A binder for this site faces a mixed surface: exposed strand, helix and loops, with acidic and basic side chains among a few nonpolar ones. Covering polar groups strips away their water, a cost that new contacts must repay. The target is a bacterial TGS domain-containing protein, and the binder is a nanobody. All structures and binding effects here come from computation, not experiment.

Target sequence: MSIRVKWFPTLVKRTHSKQPETTVEWREGLTPLAIFTGEGFSEVDAEAVMVVVNDQQASMATPLTDGDRVEFLVSIQGG

Starting nanobody: QVQLQESGGGLVQPGGSLRLSCAASGSTSRINGMGWYRQVPGKERELVATIYSNGVTVFADSARGRFTISRGNAKNTVYLQMNNLKPEDTAVYYCWSVLFREPDAGTWGQGTQVTVSS

Modelled complex:
């Protein structure tokens, strides 16, 4: 079973996969942070990124459930 | 530096299966991920599947449900099991690896031809 992942356009260019949408194989204990760091980002990078799980803002540490949808967005602060 | 050696390509009938193998040698301790891309003549390489060192596996939609990526016991070998092959899967399949903290410094294999004849 799988997790559907979407990346904000400016983040996609920094991923290893370079795909705006990907499917990630779910396993017990999978978190958005694991997906994020697997694609080559650091944990420090995570401080500037908002994660949305099933249309609700969530923590990078949120355990994912099979079938979840995950989006990585950039916090756009004017300045 | 990392060197990648692919094997397992060939000619297969529609509906058939192939298993591609890729072995990495050299400075493999810094590998963050290994996987497969493919290229159809006249088009850009596209992701098929990747497995990262933290165990996360990523698939393109075209591979979903038909292809499986796994690592060998030594973790320097990856396999792509391709089932229910279709003529549109005909391509050169490239093994690919990336290093920790070097997002643009990947290594490509020579490529192996997969041909699915109708």
């Amino acid at each position: 079973m799988s997790i559907r992942v979407k990346w904000f356009p400016t983040l996609v260019k920094r991923t290893h996969s370079k795909q705006p949408e990907t499917t990630v194989e779910w396993r017990e204990g999978l978190t958005p942070l694991a997906i994020f760091t697997g694609e080559g980002f650091s944990e420090v990078d995570a401080e500037a990124v908002m994660v949305v799980v099933n249309d609700q803002q969530a923590s990078m540490a949120t355990p994912l459930t099979d079938g979840d949808r995950v989006e990585f967005l950039v916090s756009i602060q004017g300045g | 530096q990392v060197q990648l050696q692919e094997s397992g390509g060939g000619l297969v009938q529609p509906g058939g299966s192939l298993r591609l193998s890729c072995a990495a040698s050299g400075s493999t301790s810094r590998i963050n991920g290994m996987g497969w891309y493919r290229q159809v003549p006249g088009k850009e390489r596209e992701l098929v599947a990747t497995i990262y060192s933290n165990g996360v596996t990523v698939f393109a939609d075209s591979a979903r449900g038909r292809f499986t990526i796994s690592r060998g016991n030594a973790k320097n070998t990856v396999y792509l099991q391709m089932n229910n092959l279709k003529p549109e899967d005909t391509a050169v399949y490239y093994c690919w690896s990336v290093l920790f903290r070097e997002p643009d410094a990947g290594t490509w294999g020579q490529g192996t031809q997969v041909t699915v004849s109708s």

Numbering runs sequentially along each chain, without an antibody scheme. Each trial makes swaps in the current lead, the best design so far.

## Trial 1: V98T, L99Y

Q: In the binder's CDR3 loop, V98 rests against target H16 and L99 grazes it. How does a V98T, L99Y variant compare with the start?

A: It probably matches the start, which remains the current lead. Both positions keep their contacts, and binder P103 gains a backbone hydrogen bond to target K18 without evident benefit.

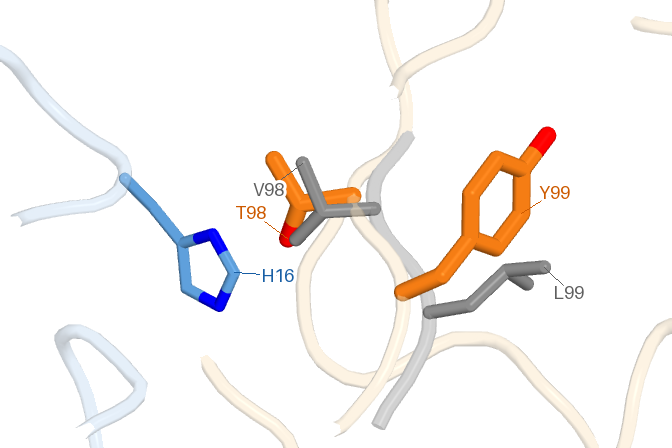
V98T and L99Y near target H16, with old side chains gray, new ones orange and target residues blue. Each close-up shows one of several predicted models, with close polar atoms joined by dashes; a bond that most other predictions lack is treated as absent in the text.

## Trial 2: Y52F, V56H, V98T

Q: In CDR2, Y52 lies against target H16, G38 and E39, hydrogen-bonding to E39. Binder V56 touches target A34, and V98 touches H16. Are these swaps affinity-enhancing, affinity-reducing or neutral?

A: Strongly affinity-reducing, by prediction. No reliable pose emerges, so contacts cannot identify the cause.

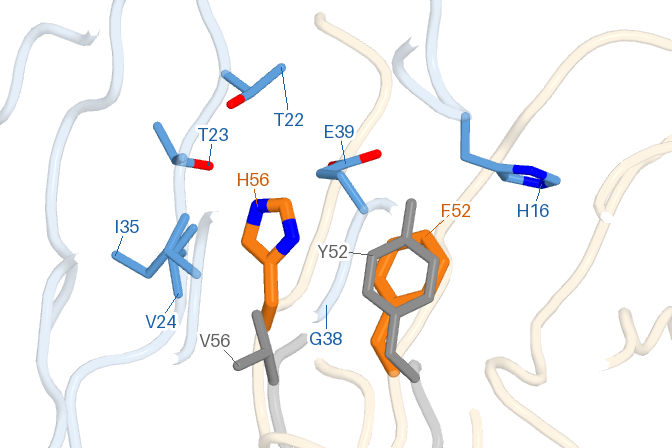
V56H and Y52F near target H16, I35, G38 and E39.

## Trial 3: N32S, G55S, T57V

Q: CDR1's N32 hydrogen-bonds to target H16 and the G38 backbone. In CDR2, the G55 backbone bonds to target R27, and T57 pairs backbones with target E25. Would these swaps loosen the hold?

A: No, the predicted hold tightens, and this becomes the current lead. S32 keeps the H16 bond, S55 only brushes R27, and V57 adds packing to its E25 pairing. Binder N54 gains a bond to target T37. Valine may suit the strand pairing, but no swap is isolated.

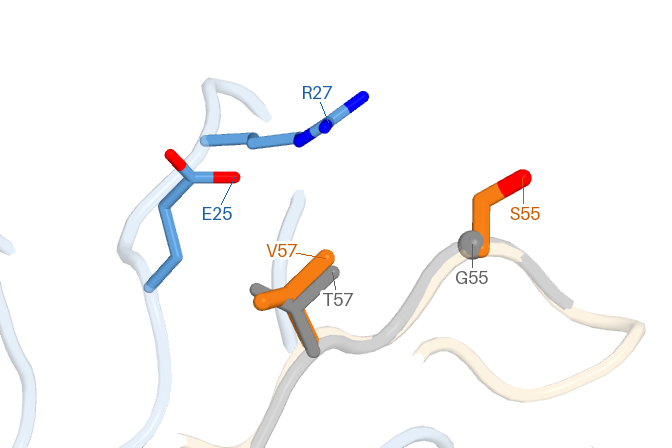
T57V and G55S near target E25 and R27.

## Trial 4: V98T, L99Y

Q: Binder V98 still presses on target H16, and L99 skims it. Do these swaps hurt binding in the new background?

A: No, they are predicted to help, and both carry forward. Contacts look unchanged and do not explain the gain. Comparison with trial 1 suggests that the effect depends on the surrounding sequence.

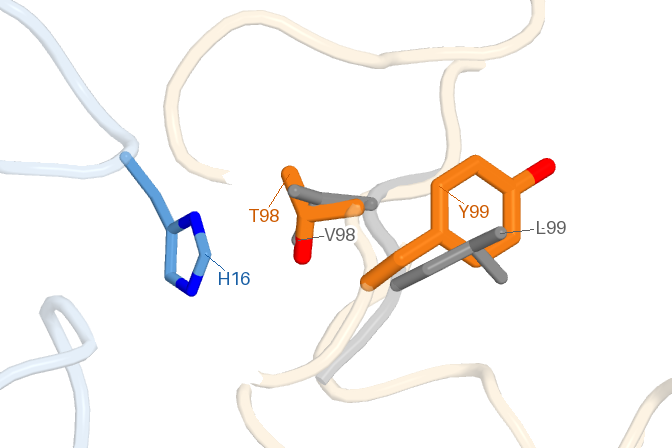
V98T and L99Y near target H16.

## Trial 5: Y52Q, V58I, F59L, T98S

Q: Binder Y52 covers target H16, G38 and E39, while T98 meets H16. In CDR2, V58 touches target T22 and F59 lies along T23, V24 and E25. What happens to binding with these swaps?

A: Predicted binding decreases. Q52 reaches only G38, and L59 keeps just its backbone bond to T23, while I58 and S98 retain their contacts. Losing the aromatic rings is the likely cost.

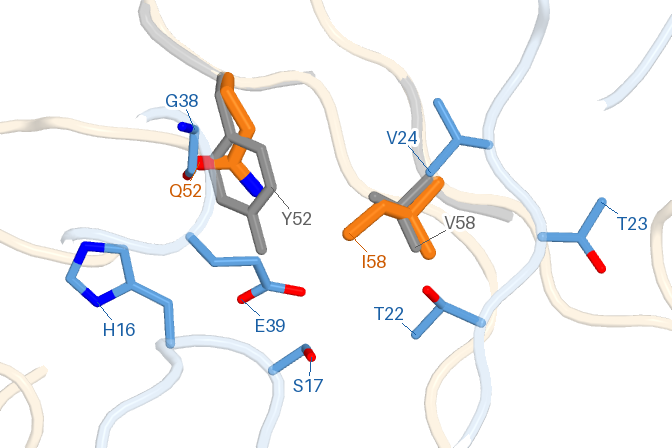
Y52Q and V58I near target H16, T22, G38 and E39.

## Trial 6: V56D, V57N

Q: Binder V56 nestles against target A34 and I35, and V57 against E25. Would skipping these swaps mean missing a better binder?

A: No, predicted binding declines sharply. The complex cannot be placed reliably, but burying a charge against nonpolar A34 and I35 is plausibly costly.

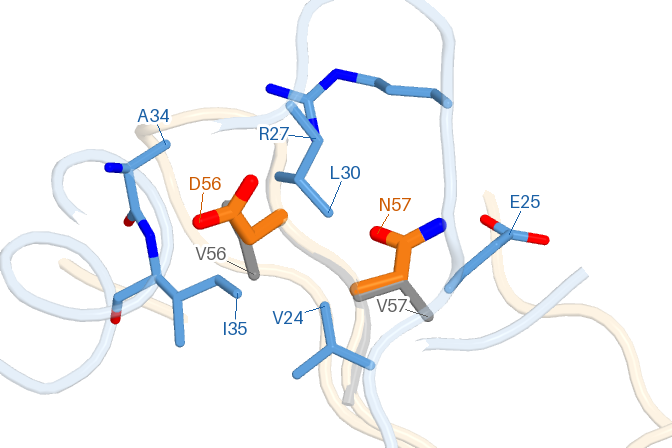
V56D and V57N, overlaid on the earlier pose, near target E25, A34 and I35.

## Trial 7: S32N, Y52F

Q: Binder S32 hydrogen-bonds to target H16, and Y52 to target E39. How does this variant compare with the current lead?

A: It probably matches it, and is not adopted. F52 loses the E39 bond but keeps the ring's packing, and N32 bonds to the target G38 backbone. Nearby contacts shift too, yet the ring seems more important than its hydroxyl. That makes V56H the main suspect in trial 2.

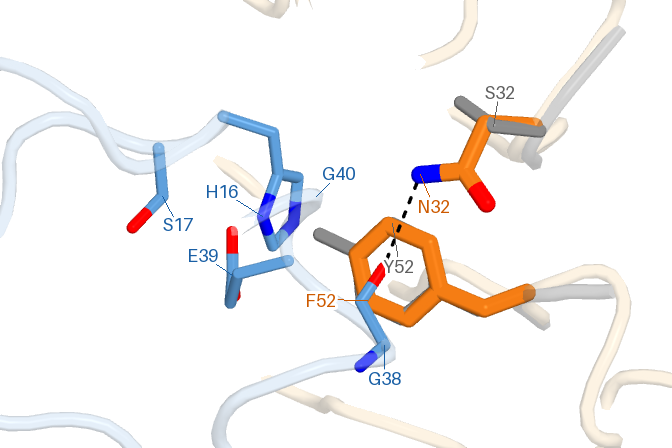
Y52F and S32N near target H16, G38 and E39.

## Trial 8: V57T, T98H, P103F, D104S

Q: Binder V57 touches target E25, and T98 touches H16. In CDR3, P103's backbone bonds to target K18, and D104 forms a salt bridge with it. Do these swaps enhance affinity, reduce it or neither?

A: They greatly reduce predicted affinity. F103 reaches target R14 and H98 stays on H16, but T57 loses its packing and S104 the salt bridge. Those losses may outweigh the gain.

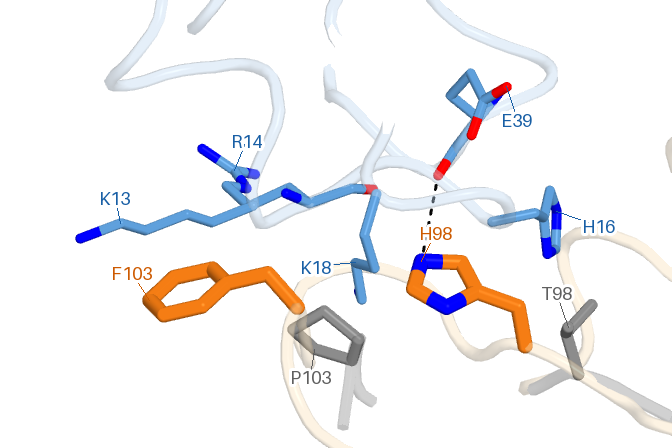
P103F and T98H near target R14, H16 and K18.

## Trial 9: N54L, S55E

Q: CDR2's N54 hydrogen-bonds to target R27, A34 and T37, while S55 grazes R27. Would these swaps loosen the hold?

A: Yes, the modelled hold loosens greatly. L54 packs against A34 and E55 against R27, but the A34 and T37 bonds vanish, and binder Y52 leaves target E39. Leucine's side chain cannot hydrogen-bond, which probably contributes.

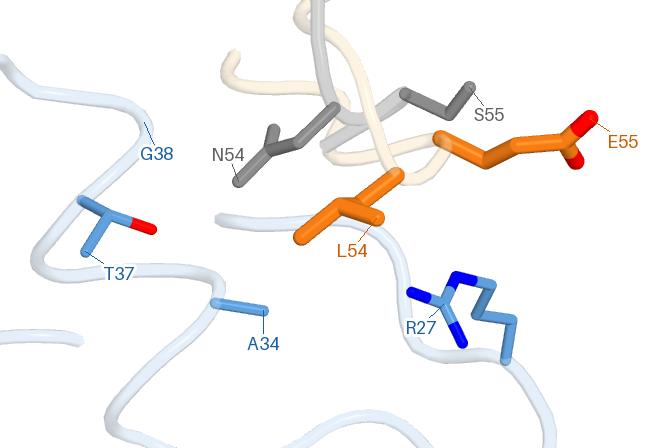
N54L and S55E near target R27, A34 and T37.

## Trial 10: W96F, T98L

Q: CDR3's W96 and T98 both lean on target H16. Do these swaps hurt binding?

A: Yes, predicted binding suffers. L98 still meets H16, but F96 makes no lasting contact, perhaps because its smaller ring falls short.

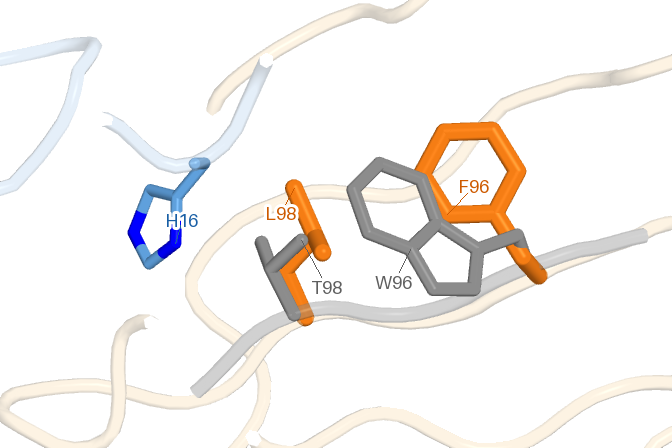
T98L and W96F near target H16.

## Trial 11: S32N, Y52I

Q: Binder S32 bonds to target H16, and Y52 spans target H16, G38 and E39. What do these swaps do to binding?

A: Computed binding falls steeply, with no dependable pose. Only position 52 differs from the trial 7 variant, so branched isoleucine apparently cannot replace a flat ring.

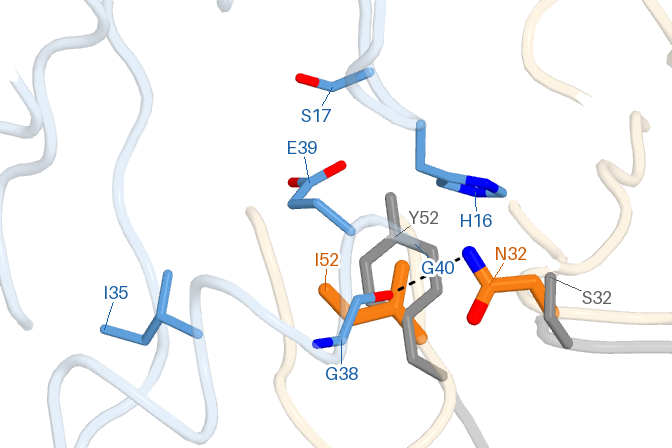
Y52I and S32N near target H16, G38 and E39.

## Trial 12: S32N, V57T, T98Q, P103I

Q: Binder S32 and T98 contact target H16, V57 meets E25, and P103 bonds to K18. Would passing over these swaps forfeit a better binder?

A: No, predicted binding is far weaker. Q98 gains bonds to target H16 and G38, but N32 loses its H16 bond, T57 loses its packing, and I103 trades target K18 for R14. The cost may be shared.

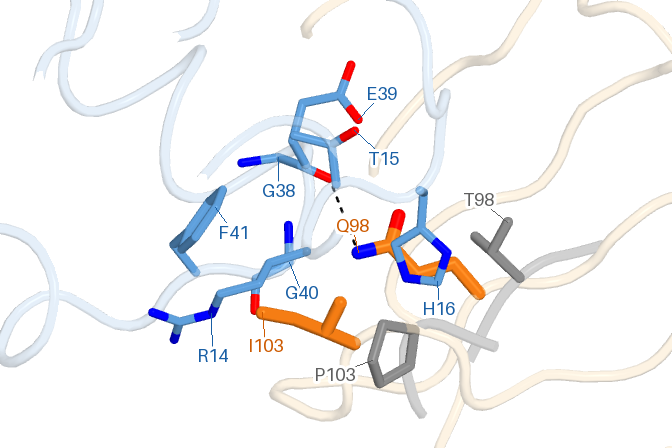
P103I and T98Q near target R14, H16 and G38.

## Trial 13: N54L, V56Y, V58Y, F59T

Q: Binder N54 and V56 contact the target helix around A34, while V58 and F59 line the target strand from T22 to E25. How does this variant fare against the current lead?

A: It probably underperforms by a wide margin. No trustworthy pose appears, so crowding by the tyrosines is only a guess.

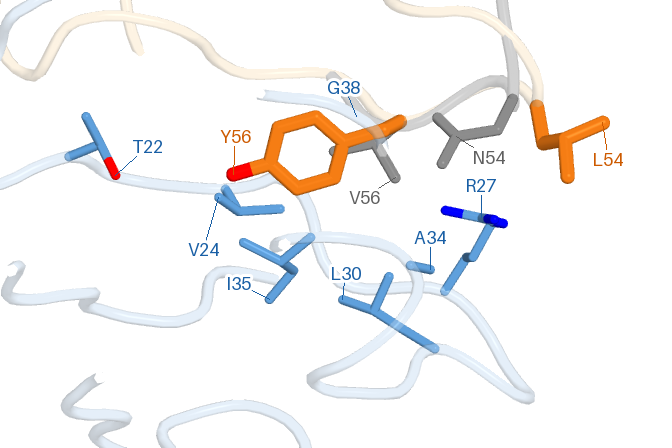
V56Y and N54L, overlaid on the earlier pose, near target R27, A34 and I35.

## Trial 14: Y52T, F59W

Q: Binder Y52 covers target H16, G38 and E39, and F59 covers T23 to E25. Is this pair affinity-enhancing, affinity-reducing or neutral?

A: It is predicted to be strongly affinity-reducing. T52 touches only G38, and W59 keeps only the T23 backbone bond. Threonine is probably too small, and tryptophan may be too bulky.

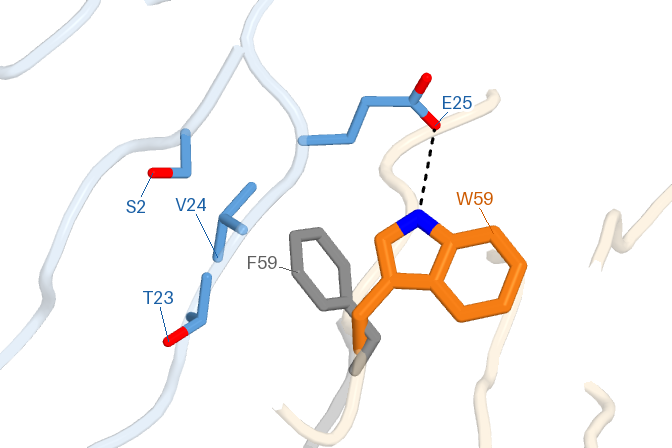
F59W near target T23, V24 and E25.

## Trial 15: N54D, V56I, P103A

Q: Binder N54 bonds to target R27, A34 and T37, V56 touches A34 and I35, and P103 bonds to K18. Would these swaps weaken the grip?

A: Yes, the predicted grip is much weaker. D54 loses its hydrogen bonds, I56 loses I35, and A103 exchanges K18 for target R14. Aspartate lacks asparagine's side-chain hydrogen-bond donor, a likely factor.

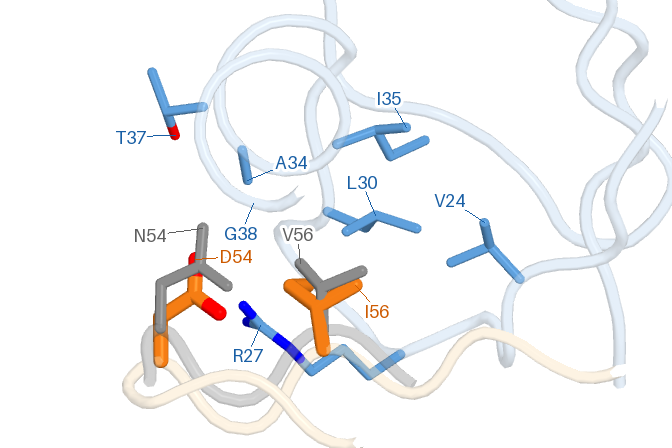
V56I and N54D near target A34, I35 and T37.

## Trial 16: V57H, V58F, F59T, P103D

Q: Binder V57, V58 and F59 follow the target strand from T22 to E25, and P103 bonds to target K18. Do these swaps harm binding?

A: Yes, computed binding suffers badly. No pose is convincing, though disturbed strand pairing is one possible cause.

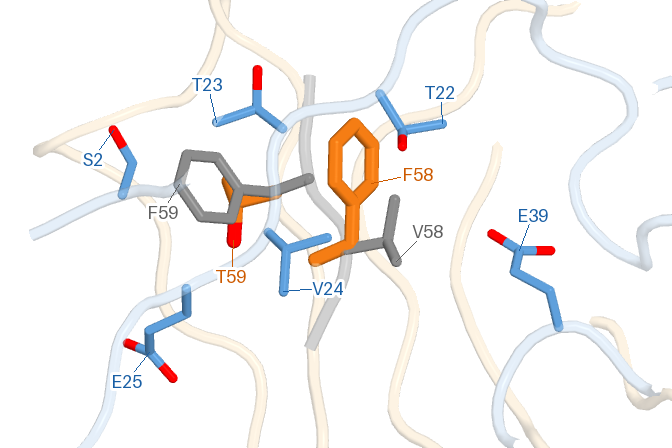
V58F and F59T, overlaid on the earlier pose, near target T22 to E25.

## Trial 17: M34I, R101G, P103S, G106N

Q: Binder P103 bonds to target K18, while CDR1's M34 and CDR3's R101 and G106 make no persistent target contact. How does binding respond to these swaps?

A: Predicted binding increases, and this becomes the current lead. S103 keeps the K18 backbone bond and adds packing against target R14. The other swaps still make no lasting contact but may alter loop shape, so credit cannot be assigned.

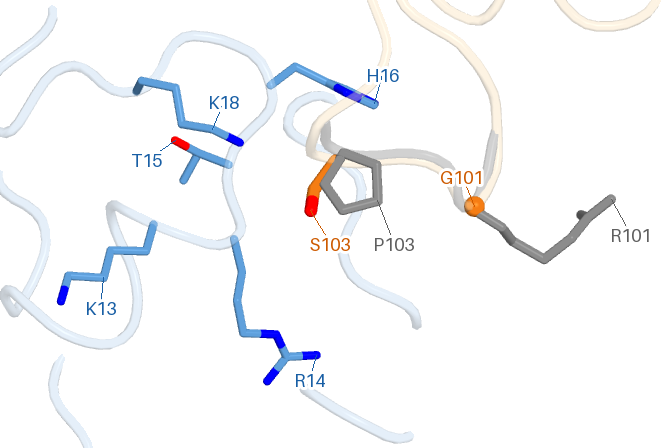
P103S and R101G near target R14 and K18.

## Trial 18: Y52K, N54D, D104K

Q: Binder Y52 covers target H16, G38 and E39, N54 bonds to A34 and T37, and D104 pairs with K18. Would leaving these swaps out mean missing a better binder?

A: No, predicted binding drops sharply, with no credible pose. Losing the ring and the amide, and placing lysine opposite K18, could all contribute.

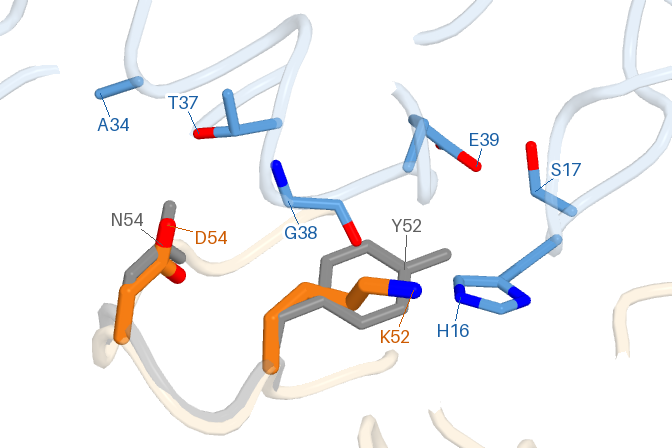
Y52K and N54D, overlaid on the earlier pose, near target H16, T37 and E39.

## The resulting design

The best design comes from trial 17 and is predicted to bind far better than the start. It carries N32S, M34I, G55S, T57V, V98T, L99Y, R101G, P103S and G106N.

Final sequence: QVQLQESGGGLVQPGGSLRLSCAASGSTSRISGIGWYRQVPGKERELVATIYSNSVVVFADSARGRFTISRGNAKNTVYLQMNNLKPEDTAVYYCWSTYFGESDANTWGQGTQVTVSS

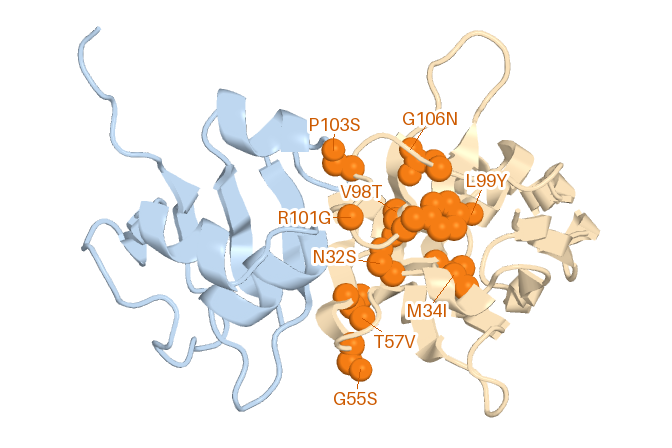
The final complex, with the target pale blue, the binder pale orange and changed side chains as orange spheres.

## What this target wants

The predictions favor a CDR2 that pairs backbones with target T23 and E25 and packs along that strand through V57, V58 and F59. Against the target helix, they favor an aromatic ring at binder position 52, a hydrogen-bonding amide at 54 and a small nonpolar side chain at 56.

Around target H16, the favored combination is binder S32, a large ring at 96 and T98. Binder S103 and acidic D104 engage target R14 and K18, while framework D61 and R64 meet target R4 and S2.

The predictions argue against removing the ring at 52, replacing the amide at 54, adding bulk or charge at 56, resizing F59, shrinking W96 or losing the acid at 104. Most of these preferences are inferred from grouped swaps, and the ring at 52 has the most direct support.